Mutating a minibinder against a family 28 glycosyl transferase domain

The target was a glycosyl transferase family 28 C-terminal domain-containing protein from Actinomycetes, or possibly one domain of it. Its binding site had two main parts: a patch of helices and loops mixing histidines, charged residues and nonpolar side chains, and a C-terminal helix with a hydrophobic face flanked by arginines. The binder was a helical miniprotein of 83 residues.

Target sequence: MSSLVFVSVGTDHHPFDRLIRWVDAWLPEGVPCVVQHGTSAPPLRAEGVAYLDHAALTSLLDEAAVVVCHGGPTTITESRRHGRRPVVVPRDPSLGEHVDDHQQRFCARMAAKGLISTAADEDAFRGLVDHALAAPDDFSVAADSGDVAESVARFGGLVADLLARRR

Starting binder sequence: MSEEIKYLARLIKDGEINQDALNEVVGEVPSERYDTLSAADKAFLERLKEMPASDLDPSKKTEEEIEEILEQQAFMAQYDDDD

Structure prediction before any mutation:
């Protein structure tokens, strides 16, 4: 069992330096941590990787005891598929972190259904990641929770065919 | 994620379709075809009808931002049976 912390801020063109700073300020000594930082400043203490291919992401999620991410559905889906309920901090457009508040709206709905843990400020974030490190079983998810997303995607082909016919 | 959602996001970004046109096409699906869809597919279609127009505005969002919004709707659609 690994104590690995995996952090993904996404690859959006708006930087999300705030989450990286929260991780840097929090990270306990001796805890391995990998941060996928995209366009954001790399972490000071964790191992930084700007971008990950799918195989690398899968390997990190197989090892991770704690997953931290922005309000993007890709990492949330993959984290839950790999058995981890992530700690999620949505990007905030008032801080220049995104174009609008769609991540905030999404995270609020997912947290209300118990599908993620979300933090509104740095103190709440620290409480959640301390809890996740100390009690990883409290953040466990059934491994096949993500398979329904593929079902929705298959309808997209029907819609695309209908759109093409109207052109 | 889904290649179909990526394709749809590209069509919206390129101005090939807007939300109103998408809603019209979805409403034209024959009832026999519609009835074969999963609950999650049906919920996704209902969420597309209800989205604020600004969420899919190609003059204000990149293709990647539109993709993320659509993927969020698809994710939420998996869990709509609770609402």
């Amino acid at each position: 069992m690994s104590s690995l912390v995996f952090v993904s801020v996404g690859t959006d063109h708006h930087p999300f330096d705030r989450l990286i700073r929260w991780v840097d300020a929090w990270l306990p000594e001796g805890v391995p941590c990998v941060v996928q930082h995209g366009t954001s400043a790399p972490p000071l203490r964790a191992e930084g990787v700007a971008y990950l291919d799918h195989a690398a992401l899968t390997s990190l999620l197989d090892e991770a005891a704690v997953v931290v991410c922005h309000g993007g559905p890709t990492t949330i889906t993959e984290s839950r598929r790999h058995g981890r309920r992530p700690v999620v901090v949505p990007r905030d457009p008032s801080l220049g972190e995104h174009v609008d508040d769609h991540q905030q709206r999404f995270c609020a709905r997912m947290a209300a259904k118990g599908l993620i843990s979300t933090a509104a400020d740095e103190d709440a974030f620290r409480g959640l990641v301390d809890h996740a490190l100390a009690a990883p079983d409290d953040f466990s998810v059934a491994a096949d929770s993500g398979d329904v997303a593929e079902s929705v995607a298959r309808f997209g082909g029907l819609v695309a065919d209908l759109l093409a016919r109207r052109r | 994620m889904s290649e179909e959602i990526k394709y749809l996001a590209r069509l919206i970004k390129d101005g090939e379709i807007n939300q109103d046109a998408l809603n019209e096409v979805v409403g034209e699906v024959p009832s026999e075809r519609y009835d074969t869809l999963s609950a999650a597919d049906k919920a996704f279609l209902e969420r597309l009808k209800e989205m604020p127009a600004s969420d899919l505005d190609p003059s204000k969002k990149t293709e990647e931002e539109i993709e993320e919004i659509l993927e969020q709707q698809a994710f939420m659609a998996q869990y709509d049976d609770d609402d």

The structures and all effects on binding described here came from computation, not experiment. At the start, binder helix 5 lay across the patch around target P73, H102, F106 and M110, while helices 1 to 4 met the target's C-terminal helix between F155 and R166. Each step mutated the current lead, meaning the best binder design up to that point, and was compared with it.

1. E24L and V25Y in helix 2, together with A74Y in helix 5, gave a poorer predicted binder than the starting design. Binder E24 had formed a salt bridge with target R166, which leucine could not replace. Binder V25 had rested against target L162 and R166, and the larger tyrosine reached L158, D161, L162 and R165. At position 74, alanine had touched target V152, whereas tyrosine found no lasting partner. The lost salt bridge and packing may have outweighed the wider reach of Y25, but the mutations were not tested separately. The starting design remained the current lead.

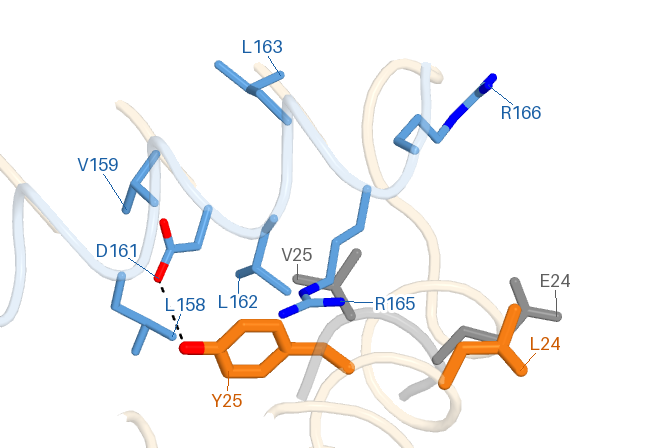
Binder V25Y and E24L near target L158, D161, L162, R165 and R166, with old side chains in gray, new ones in orange and target residues in blue. Dashes in these pictures mark polar contacts in a single prediction; the text follows the consensus of the predictions, so the two can differ.

2. A39P, in helix 4, left predicted binding essentially unchanged. Neither alanine nor proline made a lasting contact with the target. Proline restricts the backbone and lacks an amide hydrogen, so it often disrupts helices, but this position seemed to tolerate it. The mutation was not kept.

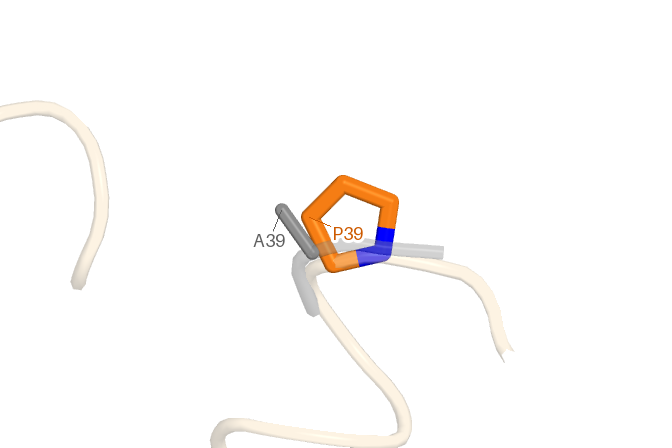
Binder A39P, with no target residue near enough to be drawn.

3. With E4A in helix 1 and E65N and E68K in helix 5, the design underperformed badly in silico. Binder E4 had lain against target G156, and E65 against target V99. Binder E68 had sat against target P73 and H102 while hydrogen bonding to H98, H102 and Q103. The variant could not be placed reliably on the target, so its new contacts were unknown. Lysine cannot accept hydrogen bonds as a carboxylate does, which made E68K a plausible culprit, though either of the other mutations could have contributed. All were dropped.

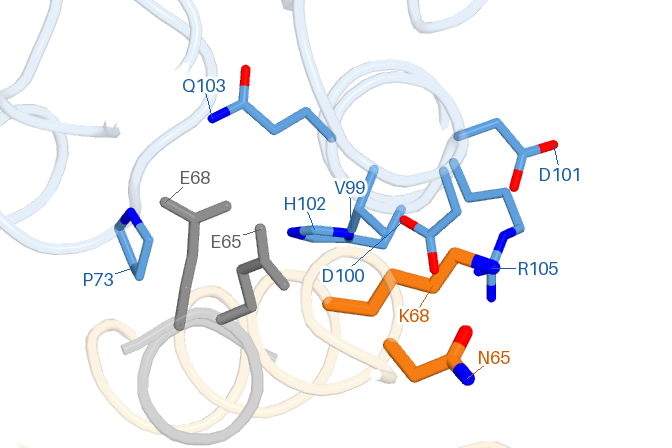
Binder E68K and E65N, overlaid on the earlier design's pose, near target P73, V99, D100, H102 and Q103.

4. The combination of V25L, E50K and Q72E was predicted to bind more tightly. In helix 5, Q72 had hydrogen bonded to the backbone of target G71 and lain against P73 and F106. Glutamate kept that packing and exchanged the backbone bond for contact and a hydrogen bond with target H102. In helix 2, L25 touched target L162 and R166 just as valine had, and position 50 in helix 4 had no regular partner either way. A carboxylate suits a histidine that can donate a hydrogen bond, so Q72E offered the most visible explanation, but no variant isolated it. All three mutations entered the current lead.

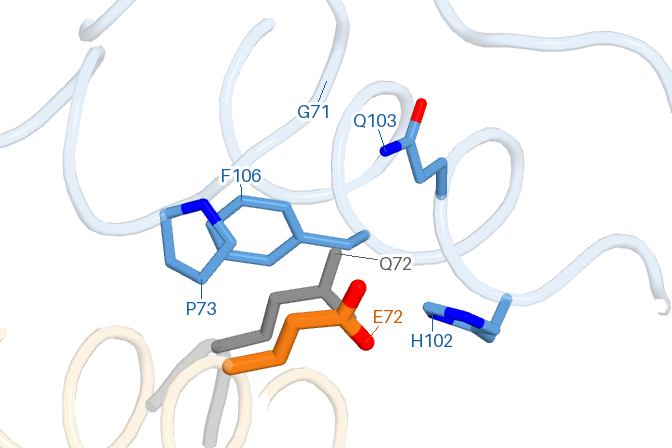
Binder Q72E among target G71, P73, H102, Q103 and F106.

5. Q78F, in helix 5, made no appreciable difference to predicted binding. The glutamine had no persistent contact in the current lead, while phenylalanine settled against target D147, V148 and S151 at the beginning of the C-terminal helix. Elsewhere, binder E68 lost its hydrogen bond to target Q103, which may have offset the added packing. The current lead kept Q78.

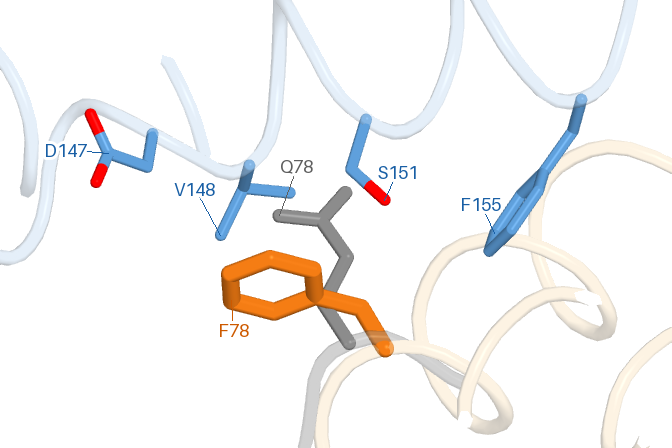
Binder Q78F beside target D147, V148, S151 and F155.

6. A21E in helix 2, paired with K61D in the loop before helix 5, sharply reduced predicted binding. Binder A21 had made no lasting contact, but K61 had leaned on target V99 and formed a salt bridge with D100. No dependable bound arrangement emerged for the variant. Aspartate at position 61 would both remove that bridge and bring a negative charge toward target D100, a likely cause, although this step alone could not separate the mutations. Neither was retained.

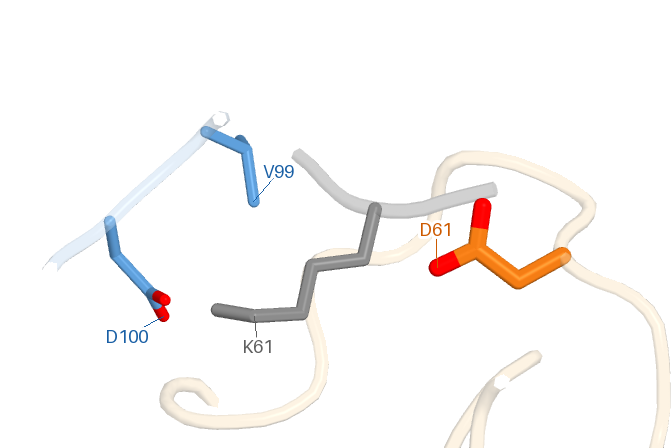
Binder K61D, overlaid on the earlier design's pose, next to target V99 and D100.

7. E72D produced a far poorer predicted binder. Binder E72 had fitted against target P73, H102 and F106 and hydrogen bonded to H102, whereas the aspartate variant had no trustworthy placement. The charge was the same and the side chain only one methylene shorter. Reach therefore appeared to matter here, probably both to bring the polar tip to its partner and to cover the neighboring rings. Glutamate stayed.

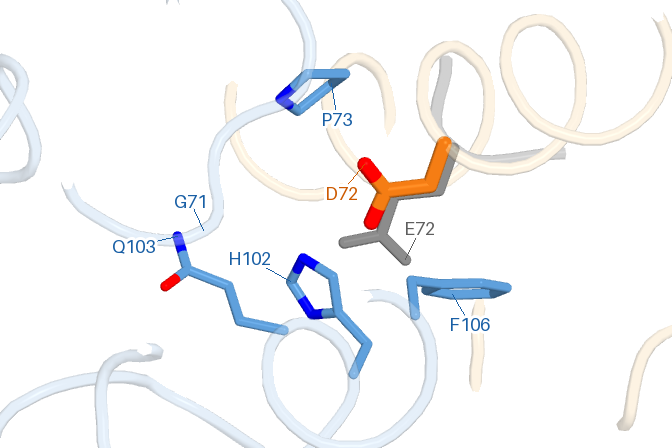
Binder E72D with target G71, P73, H102, Q103 and F106.

8. The variant carrying Y7V in helix 1 and L25E in helix 2 was expected to be a weaker binder. Valine still touched target L163, as tyrosine had, but offered less surface. Binder E25 kept contact with target R166 and gained a salt bridge and a backbone hydrogen bond with R165, while giving up the leucine's contact with target L162. A charge pair near solvent may have been a poor exchange for hydrophobic packing, though the smaller residue at position 7 could also have been responsible. Both mutations were discarded.

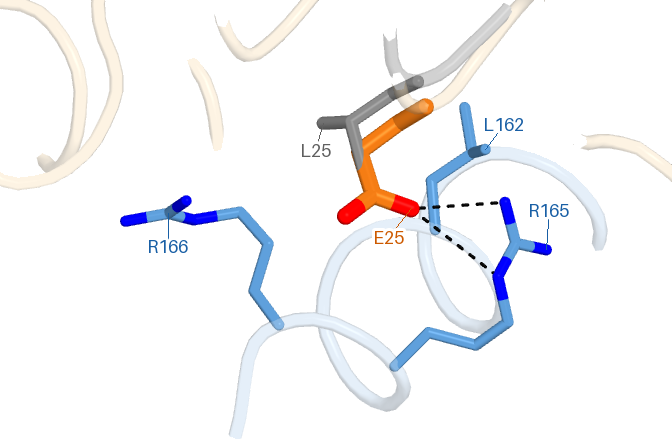
Binder L25E alongside target L162, R165 and R166.

9. F75V and M76L, neighbors in helix 5, together outperformed the current lead in silico. Binder F75 had contacted target I76, T77, F106 and M110, and valine retained only F106 and M110. Binder L76 met the same target residues as methionine had: F106, R109 and M110. Meanwhile, binder Y79 regained packing against target K113, and E68 lost its hydrogen bonds to target H98 and Q103. The contacts alone did not explain the gain, but compact, branched side chains may have let the helix seat more comfortably on this nonpolar patch. The pair was carried forward.

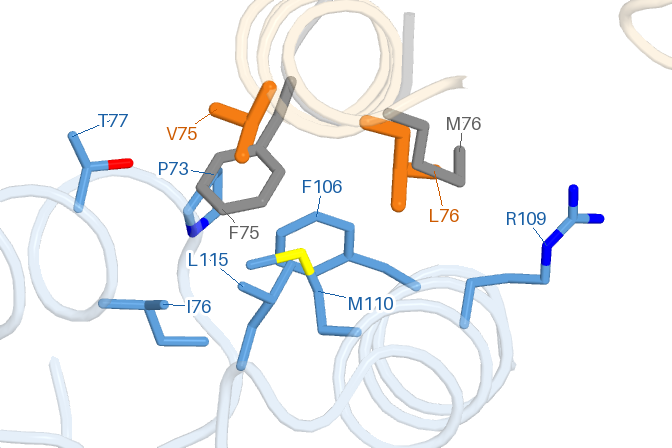
Binder F75V and M76L facing target I76, T77, F106, R109 and M110.

10. With A21E alone, predicted binding was about the same. Where alanine had lacked a partner, glutamate lay against target R166 and formed a salt bridge with it. Such a bridge may only just repay the cost of taking its charges out of water. The result also pointed to K61D as the damaging mutation in step 6, although the current lead had changed since then. A21E was not adopted.

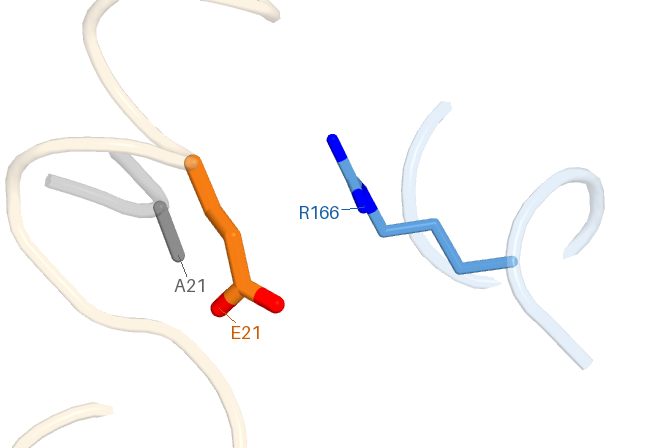
Binder A21E next to target R166.

11. The E65L variant was predicted to bind much more weakly. In helix 5, E65 had rested on target V99 with its charge close to target D12, so leucine might have seemed a way to keep the packing and remove a repulsion. Instead, the complex could no longer be modelled with confidence. The earlier contacts did not account for this, though the polar surroundings, including several target histidines, may have suited glutamate better than leucine. The mutation was rejected, and it raised the possibility that E65N had contributed in step 3.

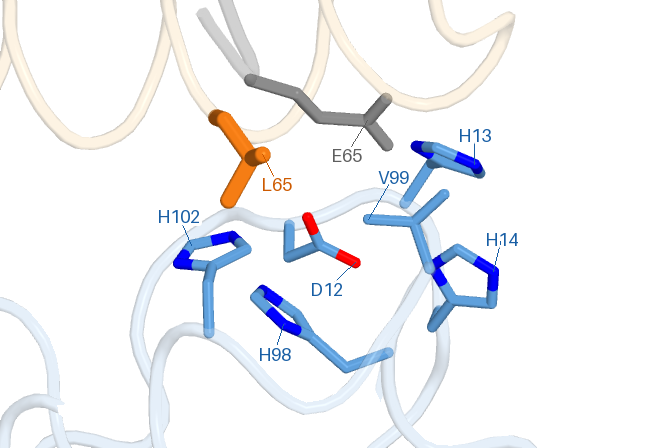
Binder E65L, overlaid on the earlier design's pose, among target D12, H13, H14, H98, V99 and H102.

12. A40V and F44Y, both in helix 4, performed on a par with the current lead in silico. Valine reached target S151, where alanine had made no consistent contact, and tyrosine lay against target F155 as phenylalanine had. Binder L45 and L48 also picked up target F155, while L25 replaced Y7 as a partner of target L163. This face seemed to accept slightly larger side chains without profiting from them, and neither mutation was kept.

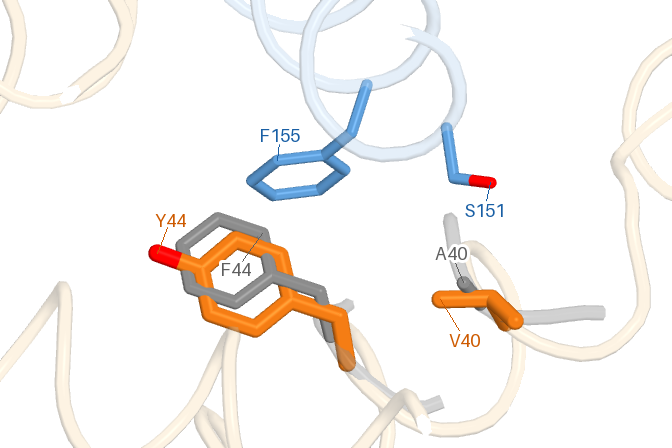
Binder F44Y and A40V beside target S151 and F155.

13. Q78F, now made in the design carrying V75 and L76, improved predicted binding. Glutamine had only grazed target V148 and S151, whereas the ring packed against D147, V148 and S151, the same partners as in step 5. This time, binder V75 also gained contact with target T77, and binder Y79 hydrogen bonded to target R80. The two backgrounds differed only at positions 75 and 76, so the benefit evidently depended on those neighbors. Perhaps the smaller residue at 75, about one helical turn away, left the ring room to settle. F78 joined the current lead.

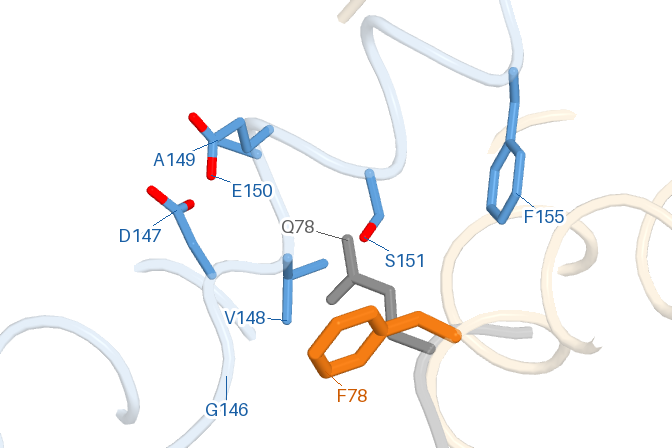
Binder Q78F against the target stretch from G146 to S151, with target F155 also drawn.

14. Predicted binding fell steeply with E28R, E72P and D82N. In helix 2, E28 had made a backbone hydrogen bond with target R165, while arginine merely brushed the like-charged R165 and R166. Binder P72 still touched target P73 and F106 but lost both packing and hydrogen bonding with H102. Position 82 lost a marginal contact with target K113. Proline within helix 5 was a strong suspect, given its backbone constraints and the sensitivity seen in step 7, but its share was not isolated. The current lead was unchanged.

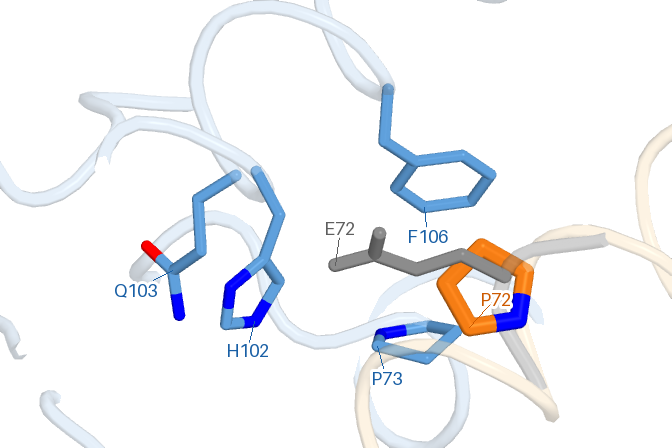
Binder E72P with target P73, H102, Q103 and F106.

15. The loop mutations P30L and S59D, combined with D82Q at the end of helix 5, gave a comparable predicted binder. Leucine lost the proline's contact with target R165, and position 59 had no steady partner before or after. Binder Q82 traded the aspartate's glancing contact with target K113 for packing and hydrogen bonds with target S145, while Y79 lost its backbone hydrogen bond with target K113. Gains and losses may have cancelled, and none of the mutations was carried forward.

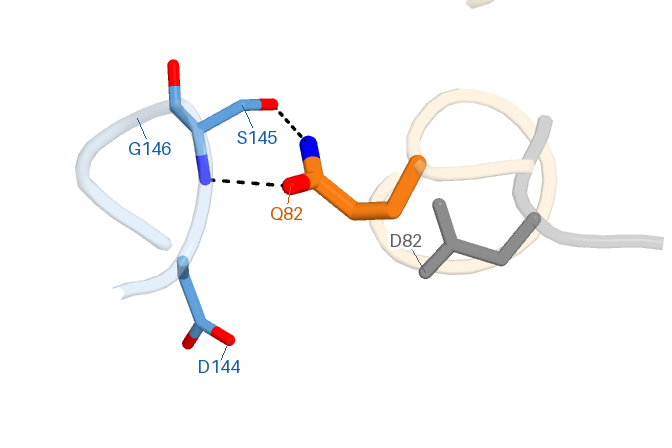
Binder D82Q near target D144, S145 and G146.

16. Q73E, in helix 5, underperformed in silico. Neither residue held a contact with the target, and the only new contact was between binder E4 and target A160, so the interface offered no clear explanation. Another negative charge beside binder E71 and E72 might have strained an already acidic helix. Q73 was retained.

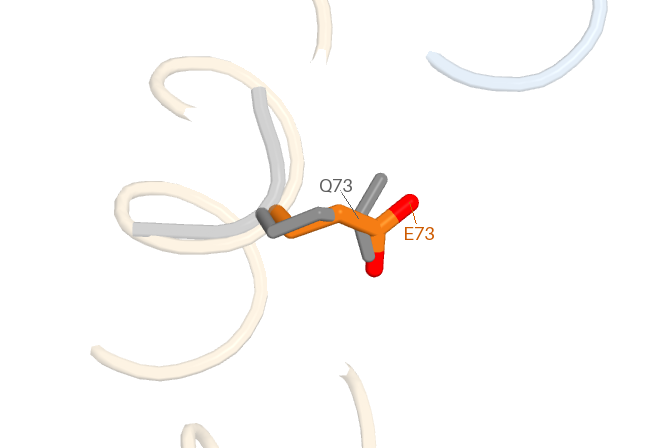
Binder Q73E, with no target residue close enough to appear.

17. E28Y, in helix 2, was expected to make a weaker binder. The backbone hydrogen bond between binder E28 and target R165 disappeared, and tyrosine only skimmed that arginine. Farther away, binder D80 gained a salt bridge with target K113 as Y79 lost its backbone hydrogen bond there. An acidic residue may have suited the arginine-rich end of the target helix better, which would also fit E28R in step 14. The mutation was left out.

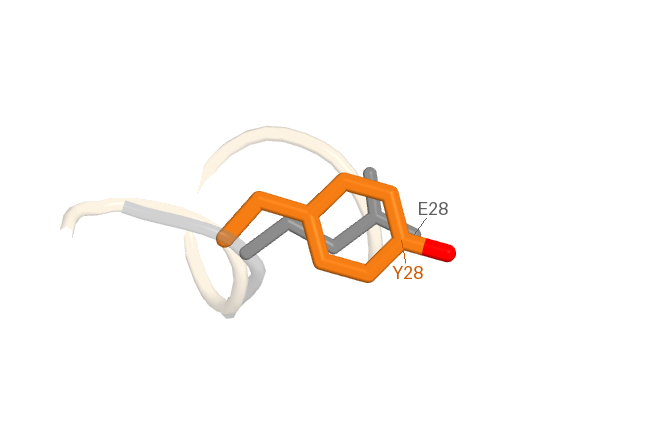
Binder E28Y, shown without target residues because none lay close enough to draw.

The best design overall was the one from step 13, carrying V25L, E50K, Q72E, F75V, M76L and Q78F. It was a far better predicted binder than the starting design, and its interface was modelled with confidence.

Final binder sequence: MSEEIKYLARLIKDGEINQDALNELVGEVPSERYDTLSAADKAFLERLKKMPASDLDPSKKTEEEIEEILEEQAVLAFYDDDD

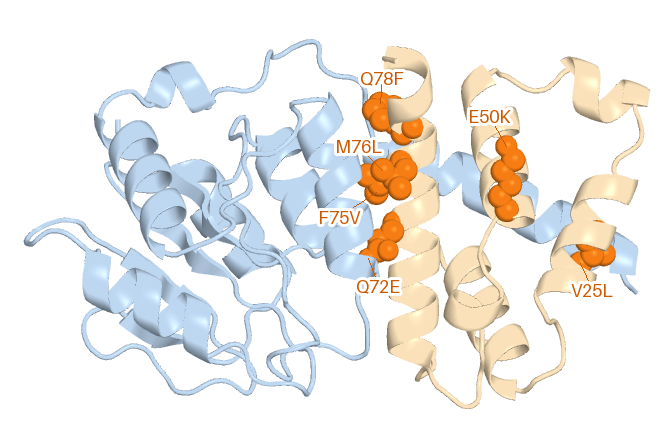
The whole final complex, with the target in pale blue, the binder in pale orange and side chains that differ from the start as orange spheres.

The predictions favored a binder whose helix 5 ran from polar to hydrophobic along the site. Its polar part placed glutamates at 65, 68 and 72 around target V99, P73 and H102, with a side chain longer than aspartate needed at 72. Its hydrophobic part set compact V75 and L76 on target F106 and M110. With those in place, an aromatic ring at 78 paid off against target V148 and S151, and binder Y79 reached target R80 and L115. Outside that helix, the models favored a positive residue at 61 opposite target D100, glutamate at 28 near target R165, and hydrophobic cover for the target's C-terminal helix from residues such as Y7, L25, F44 and L45.

The changes to avoid, by the same predictions, were shortening residue 72, putting leucine at 65, adding a negative charge at 73 and placing tyrosine at 28. Charge reversals at 61 or 68 and proline at 72 also looked harmful, although they were tested only in combinations. Extra salt bridges and hydrogen bonds at the edges of the site brought no predicted gain in the variants that formed them.